# Swapping side chains in a minibinder for a bacterial nuclease

The starting design is a 69-residue minibinder with three helices, which lays its second and third helices against a mostly helical surface of its target, a putative bacterial pre-16S rRNA nuclease. Every structure and binding outcome here is computed, not measured.

Target sequence: MDEKREENILKKQEELRLFQEALPRKGRLAGLDVGTKTIGLALCDSQWIIASPAETIRRKKFTLDLELLRQFVEKQQVKGLVIGLPLNLDGSDSPRTQSVRAFAKNVAPLSLPVLMWDERWSTKAVTRTLLEADASRARRSEVVDKMAAAYILQGAIDSFAMF

Starting design: MARMTKEELLAEFDRRYERLRAAKDPNTEEARRDRAFMRYALQGLQDELSPEERARYYGKLDEVIRRVL

Structure prediction before any mutation:
Amino acid sequence: MDEKREENILKKQEELRLFQEALPRKGRLAGLDVGTKTIGLALCDSQWIIASPAETIRRKKFTLDLELLRQFVEKQQVKGLVIGLPLNLDGSDSPRTQSVRAFAKNVAPLSLPVLMWDERWSTKAVTRTLLEADASRARRSEVVDKMAAAYILQGAIDSFAMF
Amino acid sequence: MARMTKEELLAEFDRRYERLRAAKDPNTEEARRDRAFMRYALQGLQDELSPEERARYYGKLDEVIRRVL
């Protein structure tokens, strides 16, 4: 029990360390919430203190999606990507998990380090909270995508503070 | 990192949660370290929490993250 817990923690710390080492320099990171219809985008400051929702890409086909992402990365001088990984609650891959892993591999032409971020429970809680706030369905969907990306990115940059 | 029991980890989680609720500035280094510890504790306990415990503690983590956003 304690050995497995310690192993889980050490594995996560190593993933964070490797990501930070792959960065060309400390700078802004982008958080991505990759869905079937949209990609929610968030940005943080170069000191990794605050993540904020930024934009939402309405997906068409991958080549068009990639070009919009490239423009965002270049305009905002993004140095690395944090991509939410929608695992099943038991930690296994779903078809959605596999789709996001494929997306992460396919953005390799951007030549940016990628950190995959476990988003179990936090993304669902954010979505439910916003739906309960009675926002319009269209506005809520757009807000949820950007907020999910910001939650993902904030979690990652907070975790860097433990180093 | 000190080896802590599940009970000790959750107690420390709750202490940091209450500190964060009381904090005026959620963006201090201390606040960020507190949120990071809360996440760290839940990641370490991912195989040891009941469904009810997961809902409770991830709910608290969600609450303190929402204050940043």
């Amino acid at each position: 029990m304690d050995e497995k817990r310690e192993e889980n923690i050490l594995k996560k710390q190593e993933e964070l360390r490797l990501f930070q080492e792959a960065l060309p320099r400390k700078g802004r990171l982008a958080g991505l919430d990759v869905g079937t219809k949209t990609i929610g985008l968030a940005l943080c400051d170069s000191q990794w203190i605050i993540a904020s929702p930024a934009e939402t890409i309405r997906r068409k086909k991958f080549t068009l999606d990639l070009e919009l992402l490239r423009q965002f990365v270049e305009k905002q001088q993004v140095k690395g990507l944090v991509i939410g990984l929608p695992l099943n609650l038991d930690g296994s891959d779903s078809p959605r998990t596999q789709s996001v892993r494929a997306f992460a591999k396919n953005v390799a032409p951007l030549s940016l380090p990628v950190l995959m971020w476990d988003e179990r429970w936090s993304t669902k809680a954010v979505t439910r909270t916003l739906l309960e706030a009675d926002a319009s369905r269209a506005r809520r969907s757009e807000v949820v995508d950007k907020m999910a990306a910001a939650y993902i990115l904030q979690g990652a940059i907070d975790s860097f503070a433990m180093f | 990192m000190a080896r802590m029991t599940k009970e000790e980890l959750l107690a420390e989680f709750d202490r940091r949660y209450e500190r964060l609720r009381a904090a005026k500035d959620p963006n201090t280094e201390e606040a960020r370290r507190d949120r990071a510890f809360m996440r760290y504790a839940l990641q370490g306990l991912q195989d040891e929490l009941s469904p009810e415990e997961r809902a409770r503690y991830y709910g608290k983590l969600d609450e303190v993250i929402r204050r940043v956003l």

On binder helix 2, R35 forms a salt bridge with target D158, A36 sits against target D158 and M162, and Y40 touches target I9 and M162. In the following loop, binder D47 and E48 pair with target K4 and R5, respectively. Helix 3 covers target W121 and Y151.

Each design is made from, and compared with, the best so far, called the baseline. Residues belong to the binder unless marked as the target's.

## 1. Q43N and G44Q

Do Q43N and G44Q together make this a weaker binder in the predictions?

Result: Yes, it is predicted to be weaker, and the baseline stands. Q43 and G44, late in helix 2, only graze the region around target N8. After the swaps, no reliable binding arrangement emerges. There may be little room for a side chain in place of glycine, but either swap could be responsible.

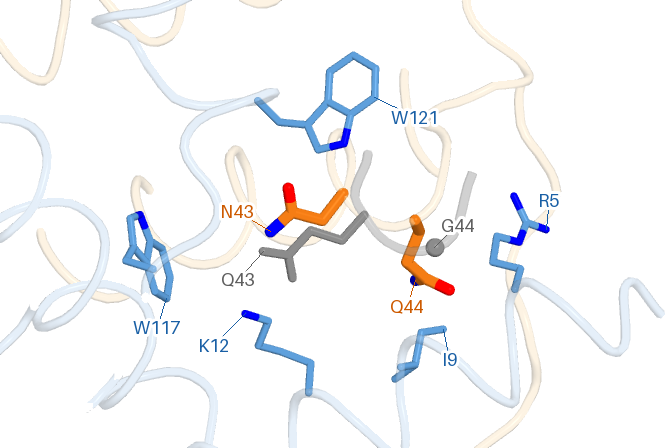
Q43N and G44Q, with old side chains in gray, new ones in orange, and target R5, I9, K12, W117 and W121 in blue. In every panel, a dashed line is a polar contact in that particular model; the description keeps to bonds found in a majority of the models.

## 2. A36I

Should A36I go into the affinity-maturation round?

Result: No; it seems to undermine predicted binding severely and is dropped. The methyl group of A36 rests on target D158 and M162, whereas the isoleucine design cannot be placed with confidence. A bulky, branched side chain probably keeps helix 2 from approaching closely enough.

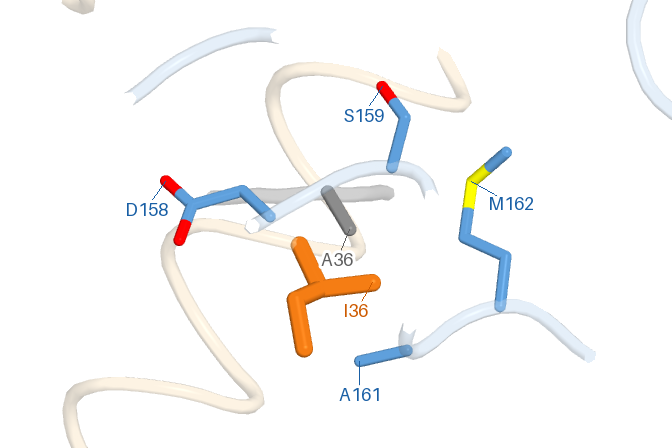
A36I beside target D158, S159, A161 and M162.

## 3. A2L

True or false: A2L would boost the binder's predicted affinity.

Result: True, computed affinity rises sharply, and A2L joins the baseline. In the N-terminal loop, A2 has no lasting contact, while L2 lies against target E6, I9 and L10. The longer hydrophobic side chain plausibly anchors the loop by covering a nonpolar patch on that target helix.

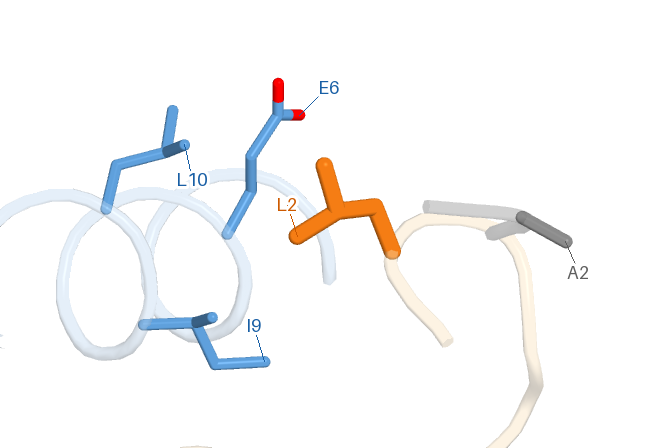
A2L with target E6, I9 and L10, the old binder overlaid on the new pose.

## 4. R32Y

If R32Y were adopted, would it be worth keeping for binding purposes?

Result: No, modelled binding declines steeply, so arginine stays. R32, on helix 2, leans on target I49; with tyrosine, the binder's placement becomes uncertain. A rigid, neutral ring may be a poor substitute for a flexible, charged chain here.

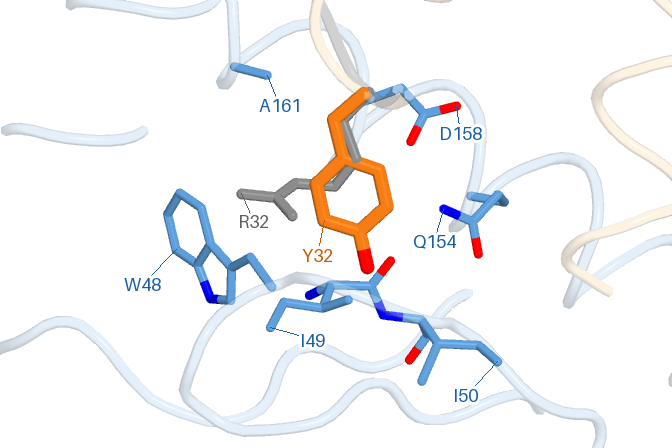
R32Y overlaid on the earlier design's pose, near target W48, I49, I50 and D158.

## 5. A36G and Y40F

Might A36G with Y40F weaken predicted binding?

Result: Not weaker; predicted to be stronger, in fact, and both swaps enter the baseline. On helix 2, A36 rests on target M162, which G36 merely brushes. In the outgoing baseline, Y40 contacts target K12, Q13, S159 and M162 and hydrogen-bonds to the backbone of target S159. F40 gives up that bond, keeps the packing and adds target L16 and F163, while binder F37 gains contact with target M162.

Removing a hydroxyl and a nearby methyl may let the ring settle among hydrophobic neighbours, though neither swap can be credited alone.

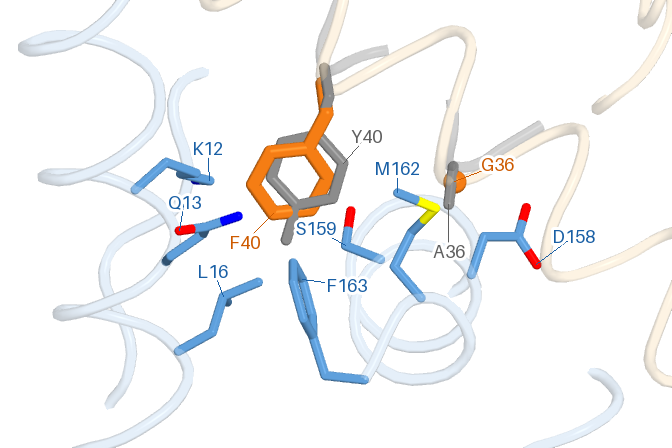
A36G and Y40F among target K12, Q13, L16, S159, M162 and F163.

## 6. F37K

Does F37K belong in the affinity-maturation round?

Result: No; it appears to damage computed binding badly and is left out. Both side chains touch target M162 from helix 2, but with lysine, binder M1 loses target I9 and binder L2 loses target E6 and I9. F40 picks up target I9 instead. A charge beside this hydrophobic cluster may unsettle the N-terminal anchor.

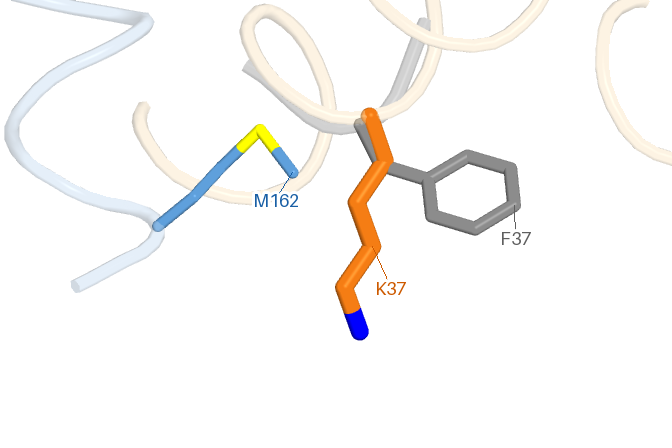
F37K next to target M162.

## 7. M1Y

True or false: M1Y would raise the binder's modelled affinity.

Result: False; modelled affinity falls a long way, and methionine remains. Binder M1 lies on target I9, while Y1 only skims target M162, and neighbouring L2 loses target L10. Flexible methionine seems to fit beside the leucine better than a broad ring does.

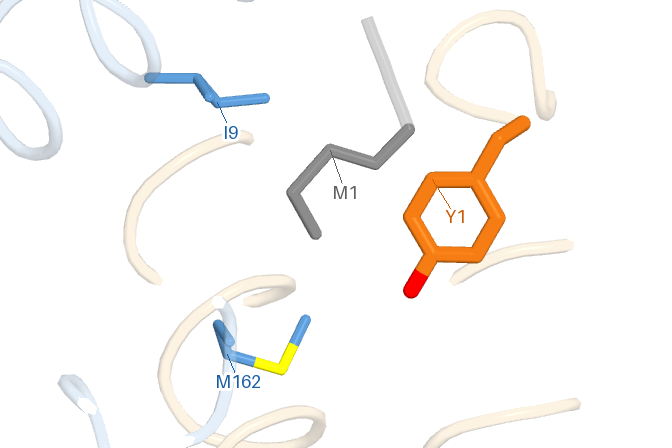
M1Y with target I9 and M162.

## 8. N27I and D47Y

If N27I and D47Y were adopted, would the pair be worth keeping?

Result: No, predicted binding declines, and neither loop swap is kept. N27 touches target I49 and I50, but I27 retains only the latter. D47 contacts target K4 and hydrogen-bonds to target N8; Y47 bonds to target R120 instead. Binder G44 and Q46 also lose contacts with target N8, although R32 gains some with target W48 and I157. The losses around target N8 may be the cost, but the two swaps cannot be separated.

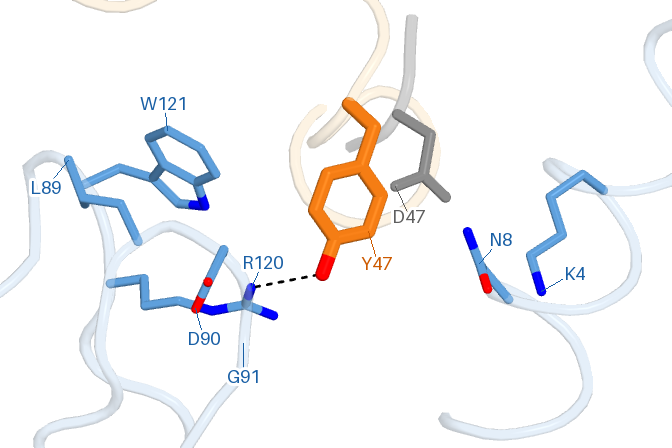
D47Y amid target K4, N8, R120 and W121.

## 9. R32M

Could you tell me whether R32M is expected to weaken binding?

Result: Yes, a far weaker binder is expected, and the baseline holds. Methionine keeps arginine's contact with target I49 and adds target I157 and A161. Elsewhere, D47 gains a salt bridge to target K4, but N27 loses target I49, and Q46 and D47 lose contacts with target N8. Since tyrosine also fares poorly here, arginine's charge or polar tip may matter more than extra packing.

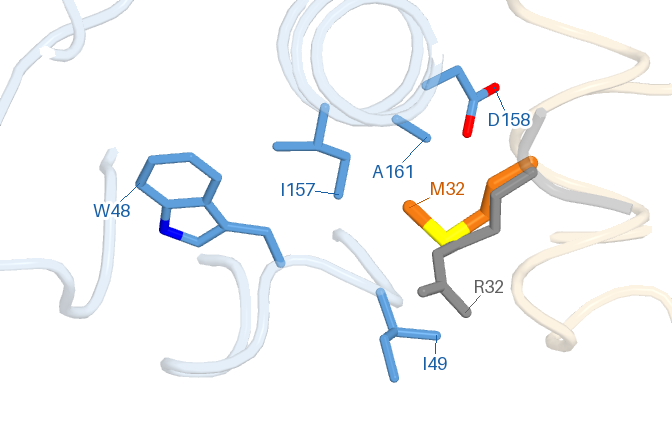
R32M near target W48, I49, I157, D158 and A161.

## 10. R35W

Should R35W be taken into affinity maturation?

Result: No; it seems to undercut modelled binding heavily and is discarded. R35 reaches from helix 2 to form a salt bridge with target D158, and the tryptophan design yields no dependable pose. The likely reason is that a bulky, neutral ring cannot replace that charge pairing.

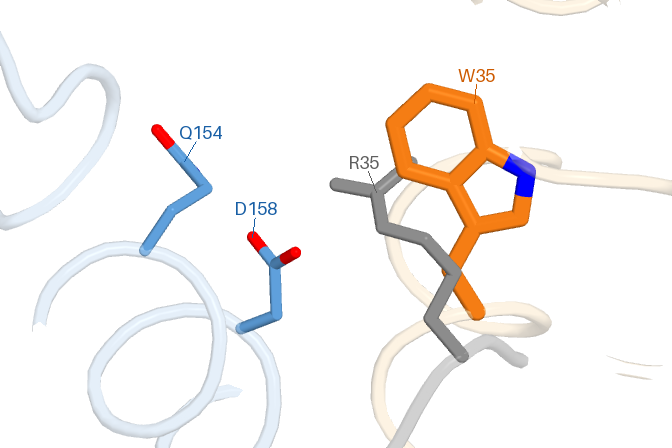
R35W beside target Q154 and D158.

## 11. Y58I and I65V

True or false: Y58I with I65V would boost computed affinity.

Result: False; computed affinity stays about level, so the baseline is unchanged. On helix 3, I58 keeps tyrosine's contact with target W121 and adds target S122 and T123. V65 touches target Y151 and Q154, as isoleucine does. These sites appear to tolerate smaller hydrophobic residues, and the added contacts bring no evident benefit.

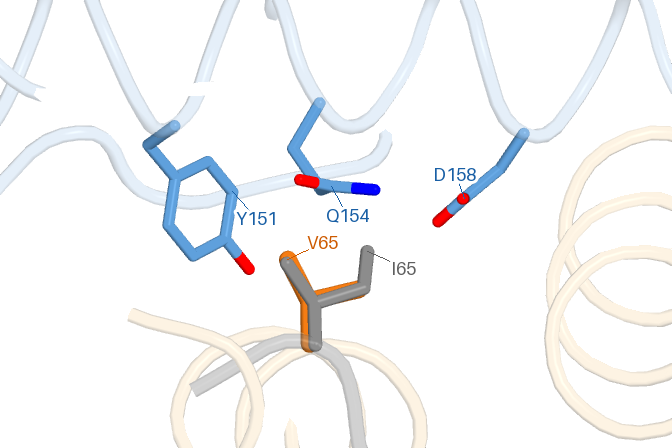
I65V with target Y151, Q154 and D158.

## 12. R66T

Would R66T, once adopted, be worth keeping for binding?

Result: Not especially; predicted binding barely changes, and R66 stays. In this baseline, the helix 3 arginine only brushes target V126, T129 and Y151, and threonine just grazes the last of these. So peripheral a side chain probably contributes little.

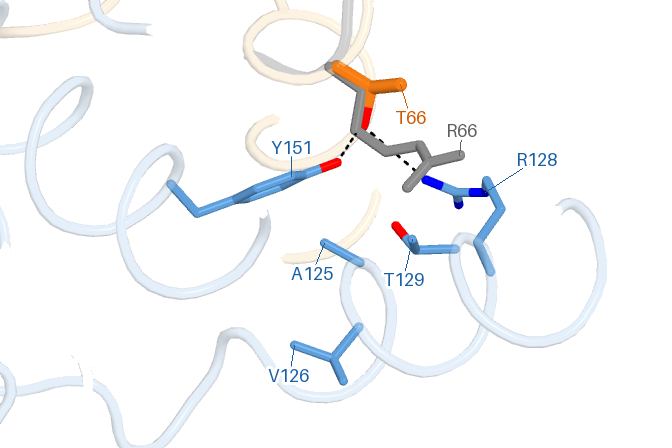
R66T near target V126, T129 and Y151.

## 13. N27L

I wonder whether N27L makes for a weaker binder in the predictions: does it?

Result: No, the prediction is for a stronger one, and N27L is carried forward. Both residues at this loop position touch target I49 and I50, so the contacts alone do not explain the gain. Leucine presumably suits those nonpolar side chains better than a polar amide does. The earlier isoleucine is also nonpolar, but it misses target I49 and comes paired with D47Y.

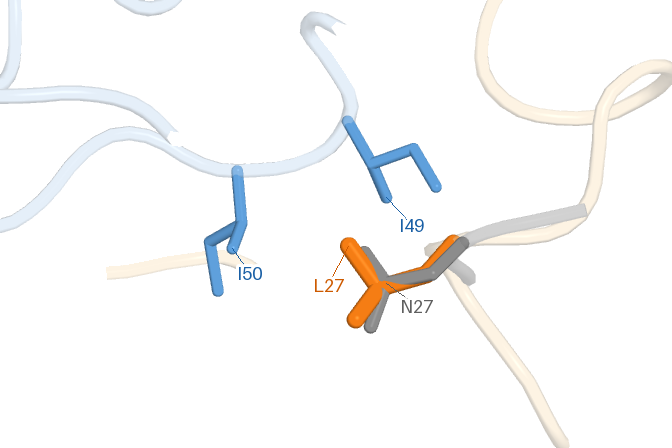
N27L against target I49 and I50.

## 14. Q43G and G44E

Should Q43G and G44E go into the affinity-maturation round?

Result: No; they seem to weaken computed binding greatly, and both are rejected. Q43 rests on target K12, whereas G43 scarcely reaches target W121. E44 contacts target R5 and I9 but lacks glycine's backbone hydrogen bond to target N8. Binder M1, L2 and R3 all lose contacts with the same target helix. As in design 1, crowding at position 44 is plausible, though losing Q43 may also matter.

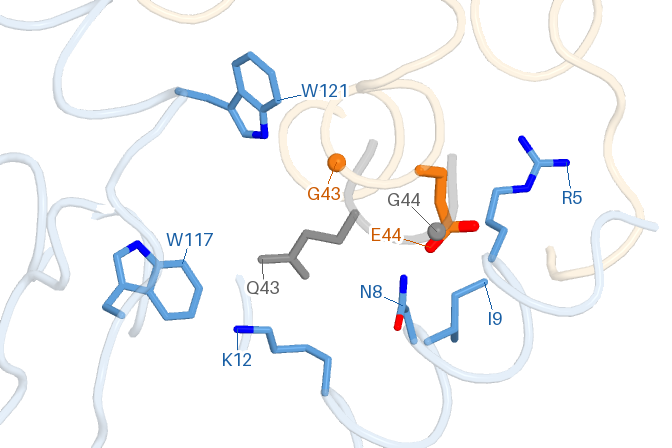
Q43G and G44E among target R5, N8, I9, K12 and W121.

## 15. F40L

True or false: F40L would increase predicted affinity.

Result: False; predicted affinity holds roughly steady, and F40 is retained. Leucine keeps target K12 and Q13, gains target I9, and loses target L16, S159, M162 and F163. This helix 2 position apparently accepts a sizeable hydrophobic side chain with or without a ring.

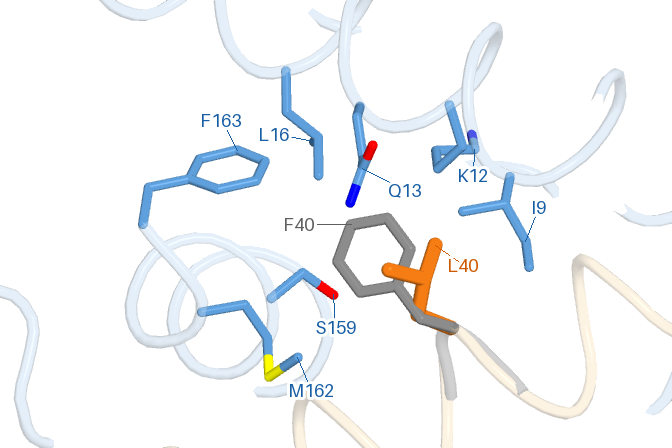
F40L with target I9, K12, Q13, L16, M162 and F163.

## 16. E48D

If E48D were adopted, would it earn its place?

Result: No, modelled binding drops sharply, so glutamate stays. Both loop residues touch target M1 and form a salt bridge with target R5. With aspartate, however, G44, Q46 and D47 each lose a contact with target N8. Holding the salt bridge with a side chain one carbon shorter may pull the loop out of position.

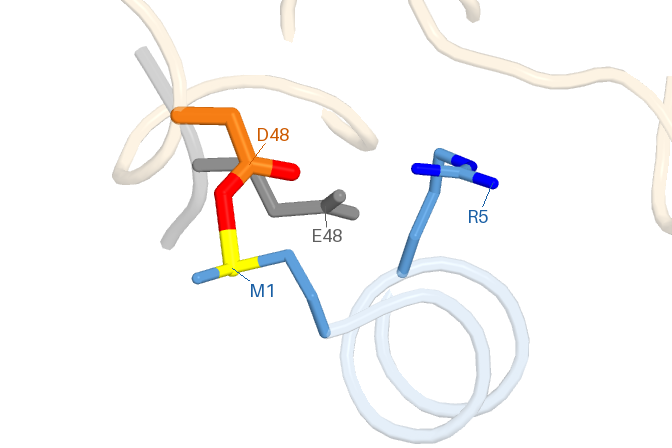
E48D beside target M1 and R5.

## 17. R33S and V68H

Are R33S and V68H together predicted to make a weaker binder?

Result: Yes, much weaker by prediction, and neither is kept. On helix 2, R33 lies against target A161 and hydrogen-bonds to its backbone, while serine hardly reaches it. On helix 3, H68 keeps valine's contacts with target I50 and Q154 and adds a hydrogen bond to the latter. Elsewhere, R32 gains contacts, but R3, L27 and L69 lose theirs with target E6, I49 and M147, respectively. Losing arginine's reach is a plausible cause, though histidine may share the blame.

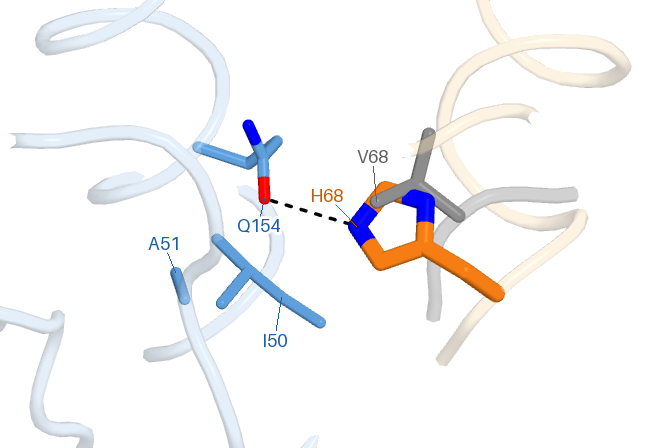
V68H near target I50, A51 and Q154.

## What this target wants from a binder

Design 13 is the best overall. It carries A2L, N27L, A36G and Y40F and is predicted to bind far better than the start.

Final sequence: MLRMTKEELLAEFDRRYERLRAAKDPLTEEARRDRGFMRFALQGLQDELSPEERARYYGKLDEVIRRVL

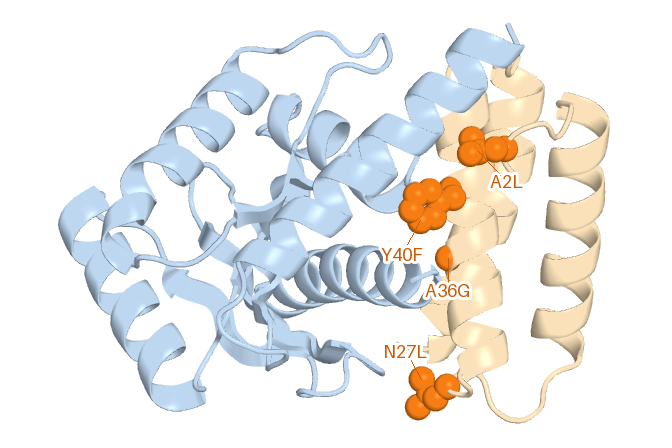
The whole final complex, with the target in pale blue, the binder in pale orange and side chains that differ from the start as orange spheres.

The predictions favor hydrophobic side chains on the target's nonpolar patches: binder M1 and L2 around target I9 and L10, binder L27 on target I49 and I50, and binder F37 and F40 around target M162. Leucine serves about equally at position 40, and position 36 does best kept small.

They also favor keeping the long, charged residues: R32 by target I49, R33 at the backbone of target A161, R35 paired with target D158, and E48 paired with target R5. Binder G44, Q46 and D47 appear best left hydrogen-bonded to target N8, while positions 58, 65 and 66 tolerate the smaller residues tried.

The predictions argue against bulk at position 36 and probably 44, lysine at 37, tyrosine at 1, neutral replacements at 32 and 35, and a shorter acid at 48. New contacts seem a poor trade whenever they loosen the N-terminal anchor or the hydrogen bonds around target N8.